Designing a minibinder against a TonB-dependent receptor plug domain-containing protein from the Chryseobacterium group

Target sequence: MKVVLLFILFSNFLFAQNKFDSLTSKIKNLEWMRNLKNTENKGEKIQLIIKKIKTDSIVPQNLISNDLVLRDGEDFSNKCKILFFLENNKHLILFDLNKQPNFSIILNVLNQNTVKEINLLNIEDATKSYGGRGGCGAIILHSDKSKLSKQIGELQKKIKKGRKKKDF

Starting binder sequence: DLDAMSPDDLRNMERVYRAHLALYDSEDEAVAAFRGAFRNFFRAKFGDDEGLFERMFREFVAEARRRLQ

Modelled complex:
Amino acid sequence: MKVVLLFILFSNFLFAQNKFDSLTSKIKNLEWMRNLKNTENKGEKIQLIIKKIKTDSIVPQNLISNDLVLRDGEDFSNKCKILFFLENNKHLILFDLNKQPNFSIILNVLNQNTVKEINLLNIEDATKSYGGRGGCGAIILHSDKSKLSKQIGELQKKIKKGRKKKDF
Amino acid sequence: DLDAMSPDDLRNMERVYRAHLALYDSEDEAVAAFRGAFRNFFRAKFGDDEGLFERMFREFVAEARRRLQ
């Protein structure tokens, strides 16, 4: 009984580790980017992007941006996440649902009508702009819808207020 | 000194600045990391002039902070 329970717990740990490794794989993320580039329909592109943002929510961004290089000198250059941004007029947000799950509300209103343009940055351009965090590339969604701009502004205001209370 | 930057360059660097604010937990960390991105831009456009870089960087960050208030 106890040995079977230990095997079950160990197997669950291995499955979680494998999922994390798959989602942070540079090779697999670059394959995903190529598949996105090959998708002609704008609405389909947006749905693929939304699905990827949600799937990636189990991976903390700080694992890639924190001191992984400082720990033991192991090569972590093969671990990254694609950066997903939304720019709407004066607002820019990063879709990292692990850190800020409230931005899922914005994902629910993204479609071919609310997204004006999808800008894909390759690794070279993304790393020039964002450093190591751009190691898998970046995608910038552009929108000019005023209702969406208001929603983003309201969410960012709430996040700043909550952050101040947490920090002190 | 910001007059030396084109409107397109100003918009692009402002986007990059805002992206760093979103990527980091504190403004100080974001500005520190943004300095590297701004240097890459500066080197490509203006070469290696450390004095001009420091002035343009300070002016850019000050203006970006003002516009976000």
């Amino acid at each position: 009984m106890k040995v079977v329970l230990l095997f079950i717990l160990f197997s669950n740990f291995l499955f979680a580790q494998n999922k994390f490794d798959s989602l942070t794989s540079k090779i697999k993320n670059l394959e995903w980017m190529r598949n996105l580039k090959n998708t002609e329909n704008k609405g389909e592109k947006i749905q693929l992007i939304i699905k990827k943002i949600k799937t990636d929510s189990i991976v903390p961004q700080n694992l890639i941006s924190n001191d992984l290089v400082l720990r033991d000198g192991e090569d972590f250059s093969n671990k990254c996440k694609i950066l997903f941004f939304l720019e709407n007029n004066k607002h820019l947000i990063l879709f990292d649902l692990n850190k800020q799950p409230n931005f899922s509300i914005i994902l629910n209103v993204l479609n071919q009508n609310t997204v004006k343009e999808i800008n894909l940055l390759n690794i070279e351009d993304a790393t020039k702009s964002y450093g190591g965090r751009g190691g898998c590339g970046a995608i910038i969604l552009h929108s000019d819808k005023s209702k969406l701009s208001k929603q983003i502004g309201e969410l960012q205001k709430k996040i700043k207020k909550g952050r101040k209370k947490k920090d002190f | 000194d910001l007059d030396a930057m084109s409107p397109d360059d100003l918009r692009n660097m402002e986007r990059v600045y805002r992206a760093h604010l979103a990527l980091y937990d504190s403004e100080d960390e974001a500005v520190a990391a943004f300095r590297g991105a701004f240097r890459n831009f500066f080197r490509a456009k203006f070469g290696d002039d450390e004095g001009l870089f420091e002035r343009m960087f300070r002016e850019f960050v000050a203006e970006a902070r003002r516009r976000l208030q």

All structures and binding outcomes here come from computation, not from experiment.

1. What does Ala44→Glu do at a position in the binder's second helix that has no steady target contact? The variant comes out ahead in the prediction and becomes the parent sequence. Glu44 just reaches the target's Lys128, so attraction between opposite charges may contribute.

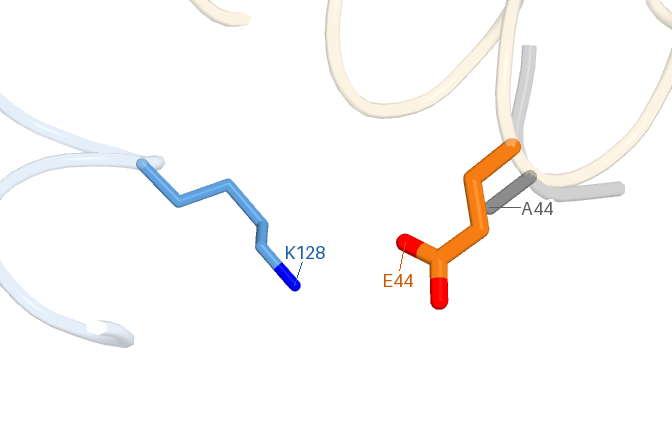
Ala44→Glu beside target Lys128, with the old side chain gray, the new one orange and target residues blue. Dashes in these pictures mark polar contacts in a single prediction; only those that persist from model to model count as bonds in the text.

2. How does Ala19→Ile fare in the first helix, where alanine rests against the target's Phe85 and Tyr130? It falls far behind in the prediction and is dropped. No reliable bound arrangement emerges, suggesting that a branched side chain finds too little room against these rings.

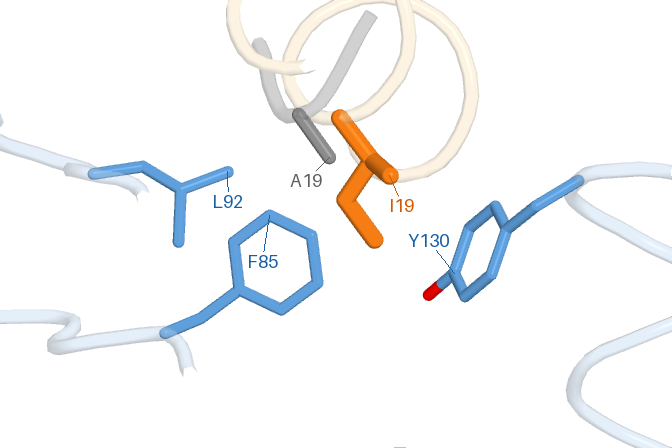
Ala19→Ile with target Phe85, Leu92 and Tyr130.

3. What follows from Ala19→Tyr, Ala22→Gly and Glu44→Trp together? Ala19 lies against target Phe85 and Tyr130, Ala22 grazes Leu94 and Lys99, and Glu44 grazes Lys128. The combination is expected to hurt greatly and is discarded. Its placement is uncertain; crowding at position 19 would fit the previous result, but any of the substitutions could contribute.

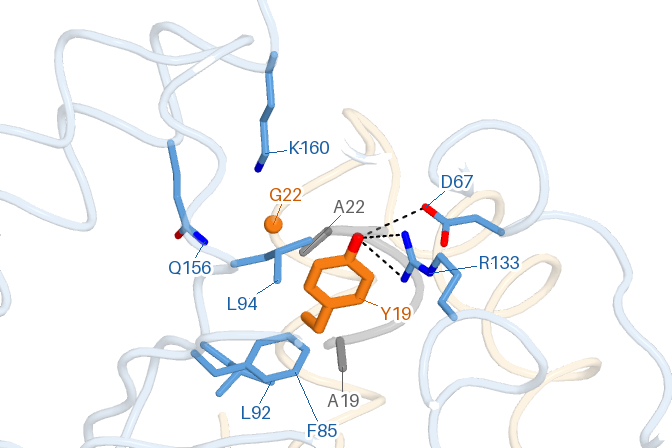
Ala19→Tyr and Ala22→Gly amid target residues including Phe85, Leu92 and Leu94.

4. What happens with Val16→Phe, where the first-helix valine sits against target Ser129? The prediction puts it far behind, and valine stays. The binder has no convincing placement, perhaps because the ring cannot fit where the helix runs close to the target.

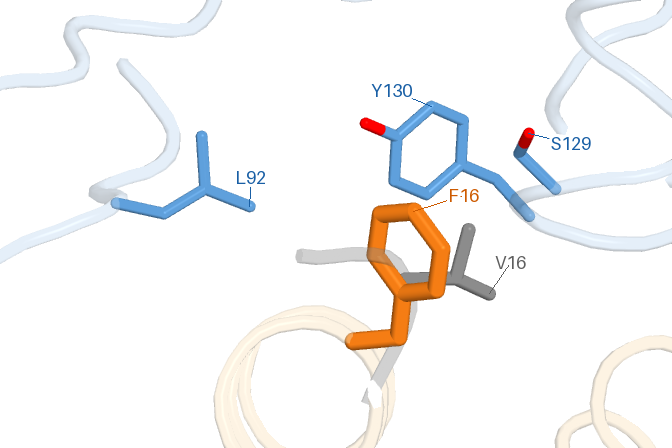
Val16→Phe with target Leu92, Ser129 and Tyr130.

5. How do Arg18→His and Glu44→Asp compare with the parent sequence? Arg18 forms a salt bridge with target Glu87, lies along Lys90 and hydrogen-bonds to its backbone, while Glu44 brushes Lys128. The pair comes out behind in the prediction and is not kept. His18 only skims Leu92, and Asp44 still brushes Lys128. The binder's Arg15 gains contact with Leu92, but its Leu23 leaves Phe85. Shorter reach may matter, though the two substitutions cannot be separated.

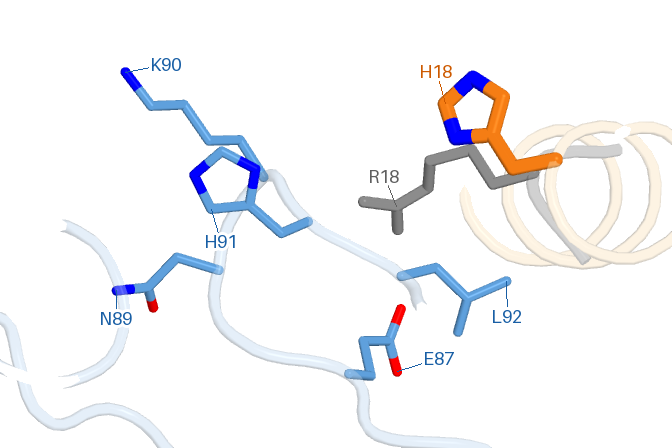
Arg18→His near target Glu87, Lys90 and Leu92.

6. What comes of Arg15→Glu, Asp25→Leu and Ala37→Ile? Arg15 forms a salt bridge with target Glu87, the loop residue Asp25 forms one with Lys99, and Ala37 in the second helix rests on Ser129. This variant is expected to hurt badly and is set aside. No dependable complex emerges. Plausibly, removing both salt bridges, facing Glu87 with a like charge and adding bulk at position 37 is too much together.

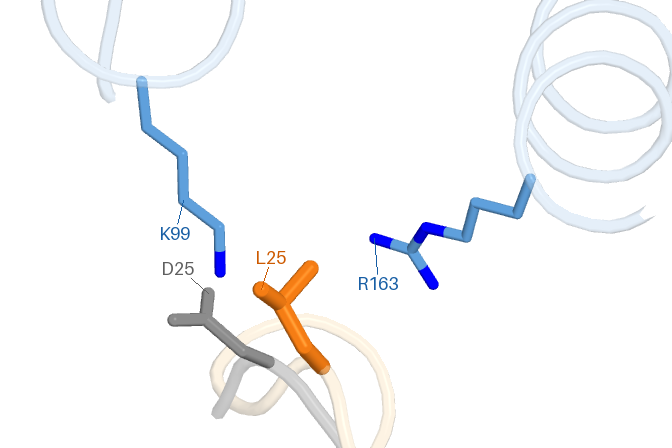
Asp25→Leu laid onto the parent's pose, with target Lys99 and Arg163.

7. Where do Ala19→Asn, Ala22→Asn and Asp25→Glu lead? Ala19 meets target Phe85 and Tyr130, Ala22 lightly contacts Leu94 and Lys99, and Asp25 pairs with Lys99. They land far behind in the prediction, leaving the parent sequence unchanged. The binder cannot be placed with confidence. Position 19 has again grown, and polar amides may suit these greasy surfaces poorly, but no single cause is isolated.

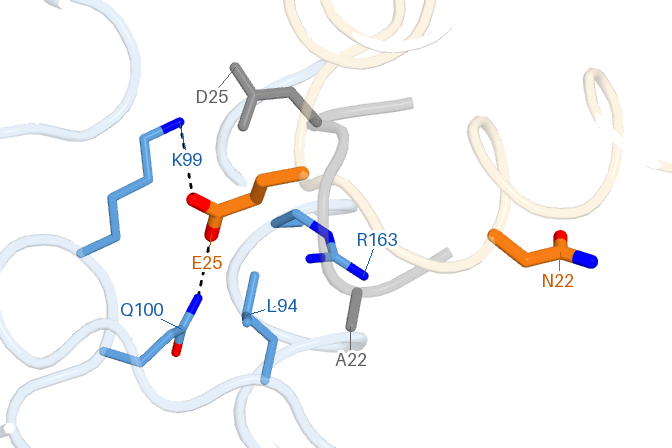
Asp25→Glu and Ala22→Asn with target Leu94, Lys99, Gln100 and Arg163.

8. What is the effect of His20→Tyr with Leu23→Thr in the first helix? His20 hydrogen-bonds to the backbone of target Ser129 and leans on Tyr130. Leu23 nestles against Phe85, Leu94 and Tyr130, with a backbone hydrogen bond to Arg133. The pair is expected to hurt severely and is rejected. With no trustworthy arrangement to inspect, the reason is a guess: threonine may underfill the hydrophobic patch, or tyrosine may crowd its site.

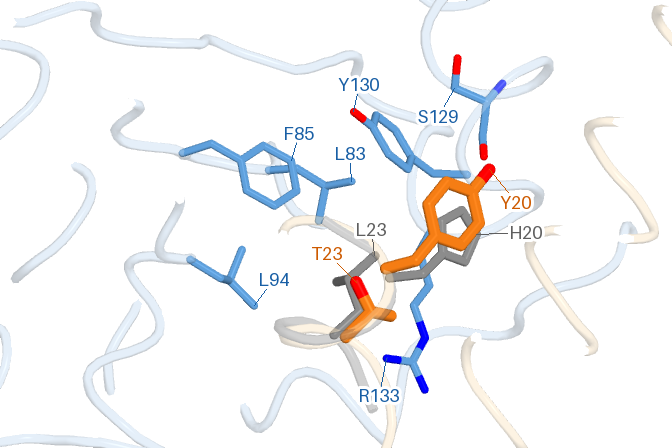
Leu23→Thr and His20→Tyr laid onto the parent's pose, with target residues including Phe85, Leu94, Ser129 and Tyr130.

9. What does Ala37→Gln do where alanine rests on target Ser129? It comes out behind in the prediction, so alanine remains. Gln37 hydrogen-bonds to the backbones of Thr127 and Lys128, and the binder's Arg18 and Leu23 pick up Leu92 and Leu83, respectively. However, its His20 and Asn40 lose their hydrogen bonds to the target backbone, and Leu23 leaves Phe85. The longer side chain seems to shift the binder, costing more than it adds.

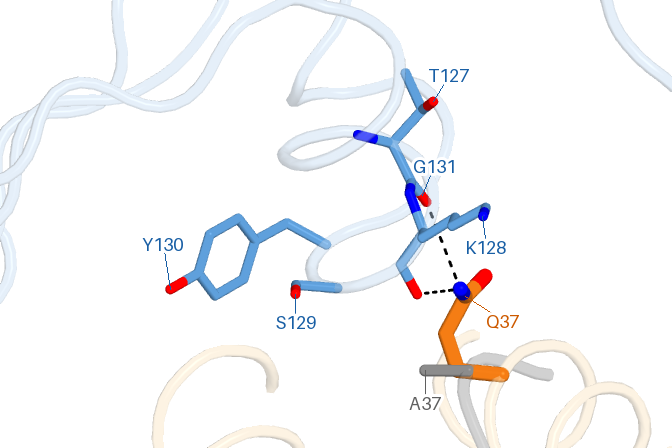
Ala37→Gln beside the target stretch from Thr127 to Gly131.

10. How does Ala19→Gly fare, removing the methyl group that meets target Phe85 and Tyr130? It is expected to help, and the variant becomes the parent sequence. Gly19 only grazes Phe85, Leu92 and Tyr130, while the binder's Arg18 gains Leu92 and its Leu23 loses Phe85. Although glycine usually destabilizes helices, it may let this one settle more comfortably, consistent with the setbacks whenever position 19 grew.

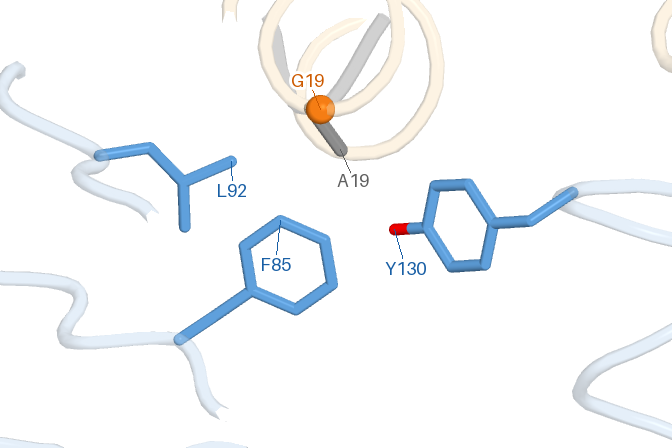
Ala19→Gly with target Phe85, Leu92 and Tyr130.

11. Does Arg65→Lys matter, at a third-helix position without steady target contact? The prediction is about level, and arginine is retained. Lys65 also stays clear of the target and keeps the positive charge, which probably explains the tie.

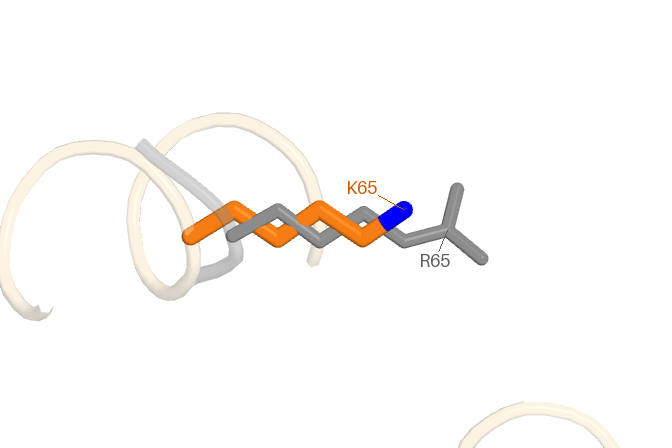
Arg65→Lys, with no target residue near enough to draw.

12. What happens with His20→Asn and Tyr24→Asn? His20 bonds to the backbone of target Ser129 and touches Tyr130, while Tyr24, in the loop, lies against Arg133. The pair comes out ahead in the prediction and is carried forward. Asn20 keeps the hydrogen bond without leaning on Tyr130, and Asn24 skims Arg133 and Arg163. The binder's Arg67 also approaches the like-charged Lys90 of the target. These contacts do not explain the gain.

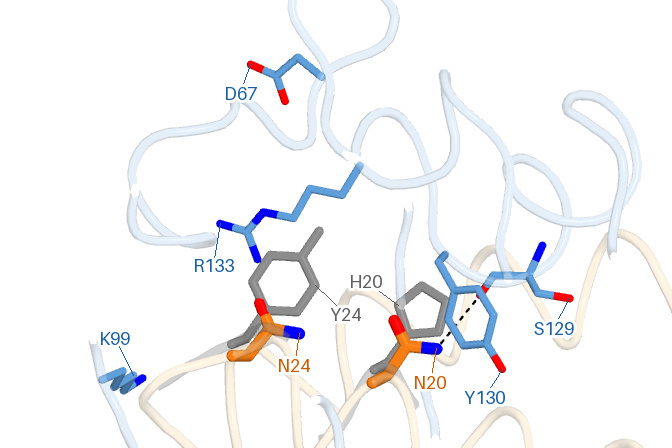
His20→Asn and Tyr24→Asn with target residues including Ser129, Tyr130 and Arg133.

13. What do Arg18→Leu and Ala33→Gly change? Arg18 bonds to the backbone of target Lys90 and lies against Lys90 and Leu92, while Ala33 in the second helix grazes Asn66. They are expected to make little difference and are not adopted. Leu18 keeps only the Leu92 contact, and Gly33 has no steady partner. Hydrophobic contact with Leu92 may therefore be enough at position 18.

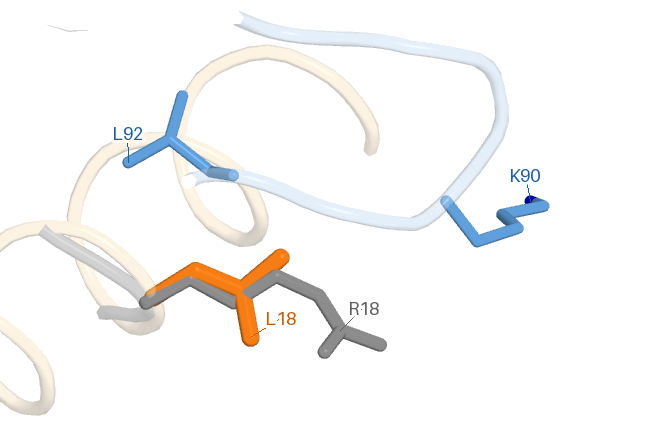
Arg18→Leu with target Lys90 and Leu92.

14. How does Arg18→Leu fare alongside Ala22→Trp and Gly36→Glu? Arg18 engages target Lys90 and Leu92, Ala22 just reaches Leu94, and Gly36 has no steady contact. The variant comes out ahead in the prediction and becomes the parent sequence. Trp22 hydrogen-bonds to the backbone of Leu92 and settles among Ile93, Leu94, Phe103, Gln156, Lys158 and Ile159. Leu18 rests on Leu92, and Glu36 stays free of the target. The binder's Arg11 gains a salt bridge to Glu87, its Leu21 meets Ile159 and its Leu23 meets Arg133. Filling a largely hydrophobic pocket is a plausible explanation, though tryptophan is never tested alone.

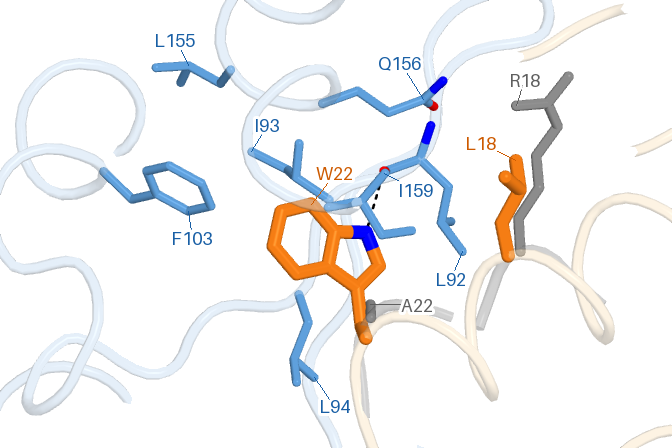
Ala22→Trp and Arg18→Leu with target residues including Leu92, Leu94, Phe103 and Ile159.

15. What results from Asp28→Arg and Ala37→Leu in the second helix? Asp28 has no steady partner, and Ala37 sits on target Ser129. The prediction places the pair far behind, and neither is kept. Arg28 brushes Asp167, and Leu37 contacts Ser129 and Tyr130. Meanwhile the binder's Asn40 loses its bond to the Lys128 backbone, Arg15 leaves Leu92 and Trp22 leaves Lys158. As with glutamine, bulk at position 37 may displace the binder, though Arg28 could share the blame.

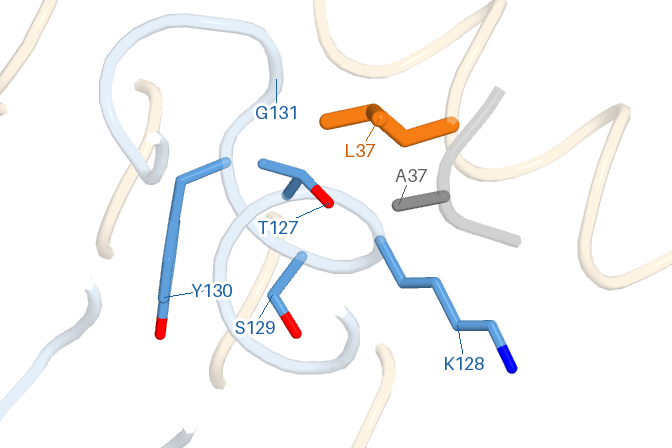
Ala37→Leu beside the target stretch from Thr127 to Gly131.

16. What about Leu18→Phe with Ser26→Trp? Leu18 rests on target Leu92, and the loop residue Ser26 makes a backbone hydrogen bond with Arg163. The substitutions are expected to hurt greatly and are dropped. No credible placement emerges; either ring might crowd the interface, or tryptophan might reshape the loop.

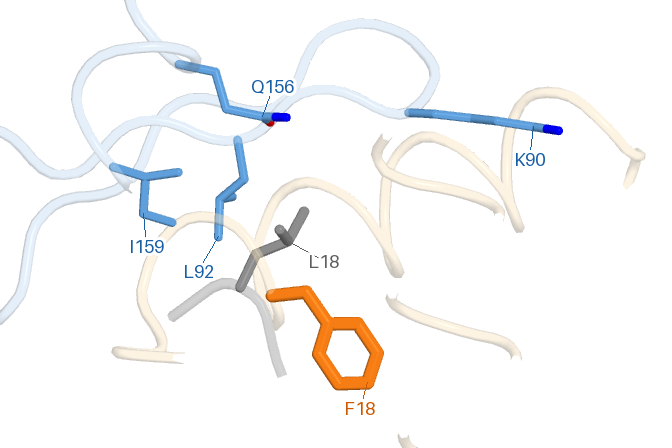
Leu18→Phe laid onto the parent's pose, with target Lys90, Leu92, Gln156 and Ile159.

The best design is variant 14, which carries Arg18→Leu, Ala19→Gly, His20→Asn, Ala22→Trp, Tyr24→Asn, Gly36→Glu and Ala44→Glu. It comes out far ahead of the start in the prediction, with a confidently modelled interface.

Final binder sequence: DLDAMSPDDLRNMERVYLGNLWLNDSEDEAVAAFREAFRNFFREKFGDDEGLFERMFREFVAEARRRLQ

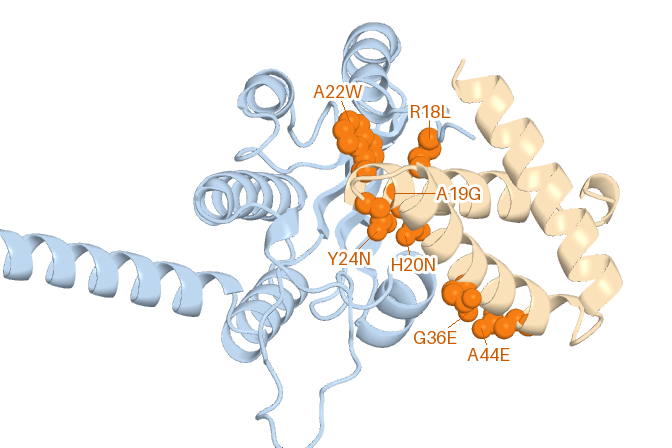
The final complex, with the target pale blue, the binder pale orange and side chains that differ from the start as orange spheres.

The predictions favor a binder whose first helix carries most of the interface. Its hydrophobic core has Trp22 in the pocket lined by target Leu94, Phe103 and Ile159, Leu23 against Leu83, Leu94 and Tyr130, Leu18 on Leu92, and Leu21 on Ile159. Around this, the binder's Arg11 and Arg15 supply positive charge for target Glu87. Its Asn20 and Asn40 hydrogen-bond to the backbones of Ser129 and Lys128, its loop residues 24 to 26 bond with Arg163 through backbone hydrogen bonds, and glutamate is favored at position 44, near Lys128.

Where the helices pass close to target Phe85, Ser129 and Tyr130, the predictions favor compact residues: glycine at binder position 19, valine at 16 and alanine at 37. Enlarging these is the clearest thing to avoid. Reversing the charge at 15, shrinking Leu23 and placing rings at 18, 20 or 26 also look unfavorable, though each is tested only alongside other substitutions.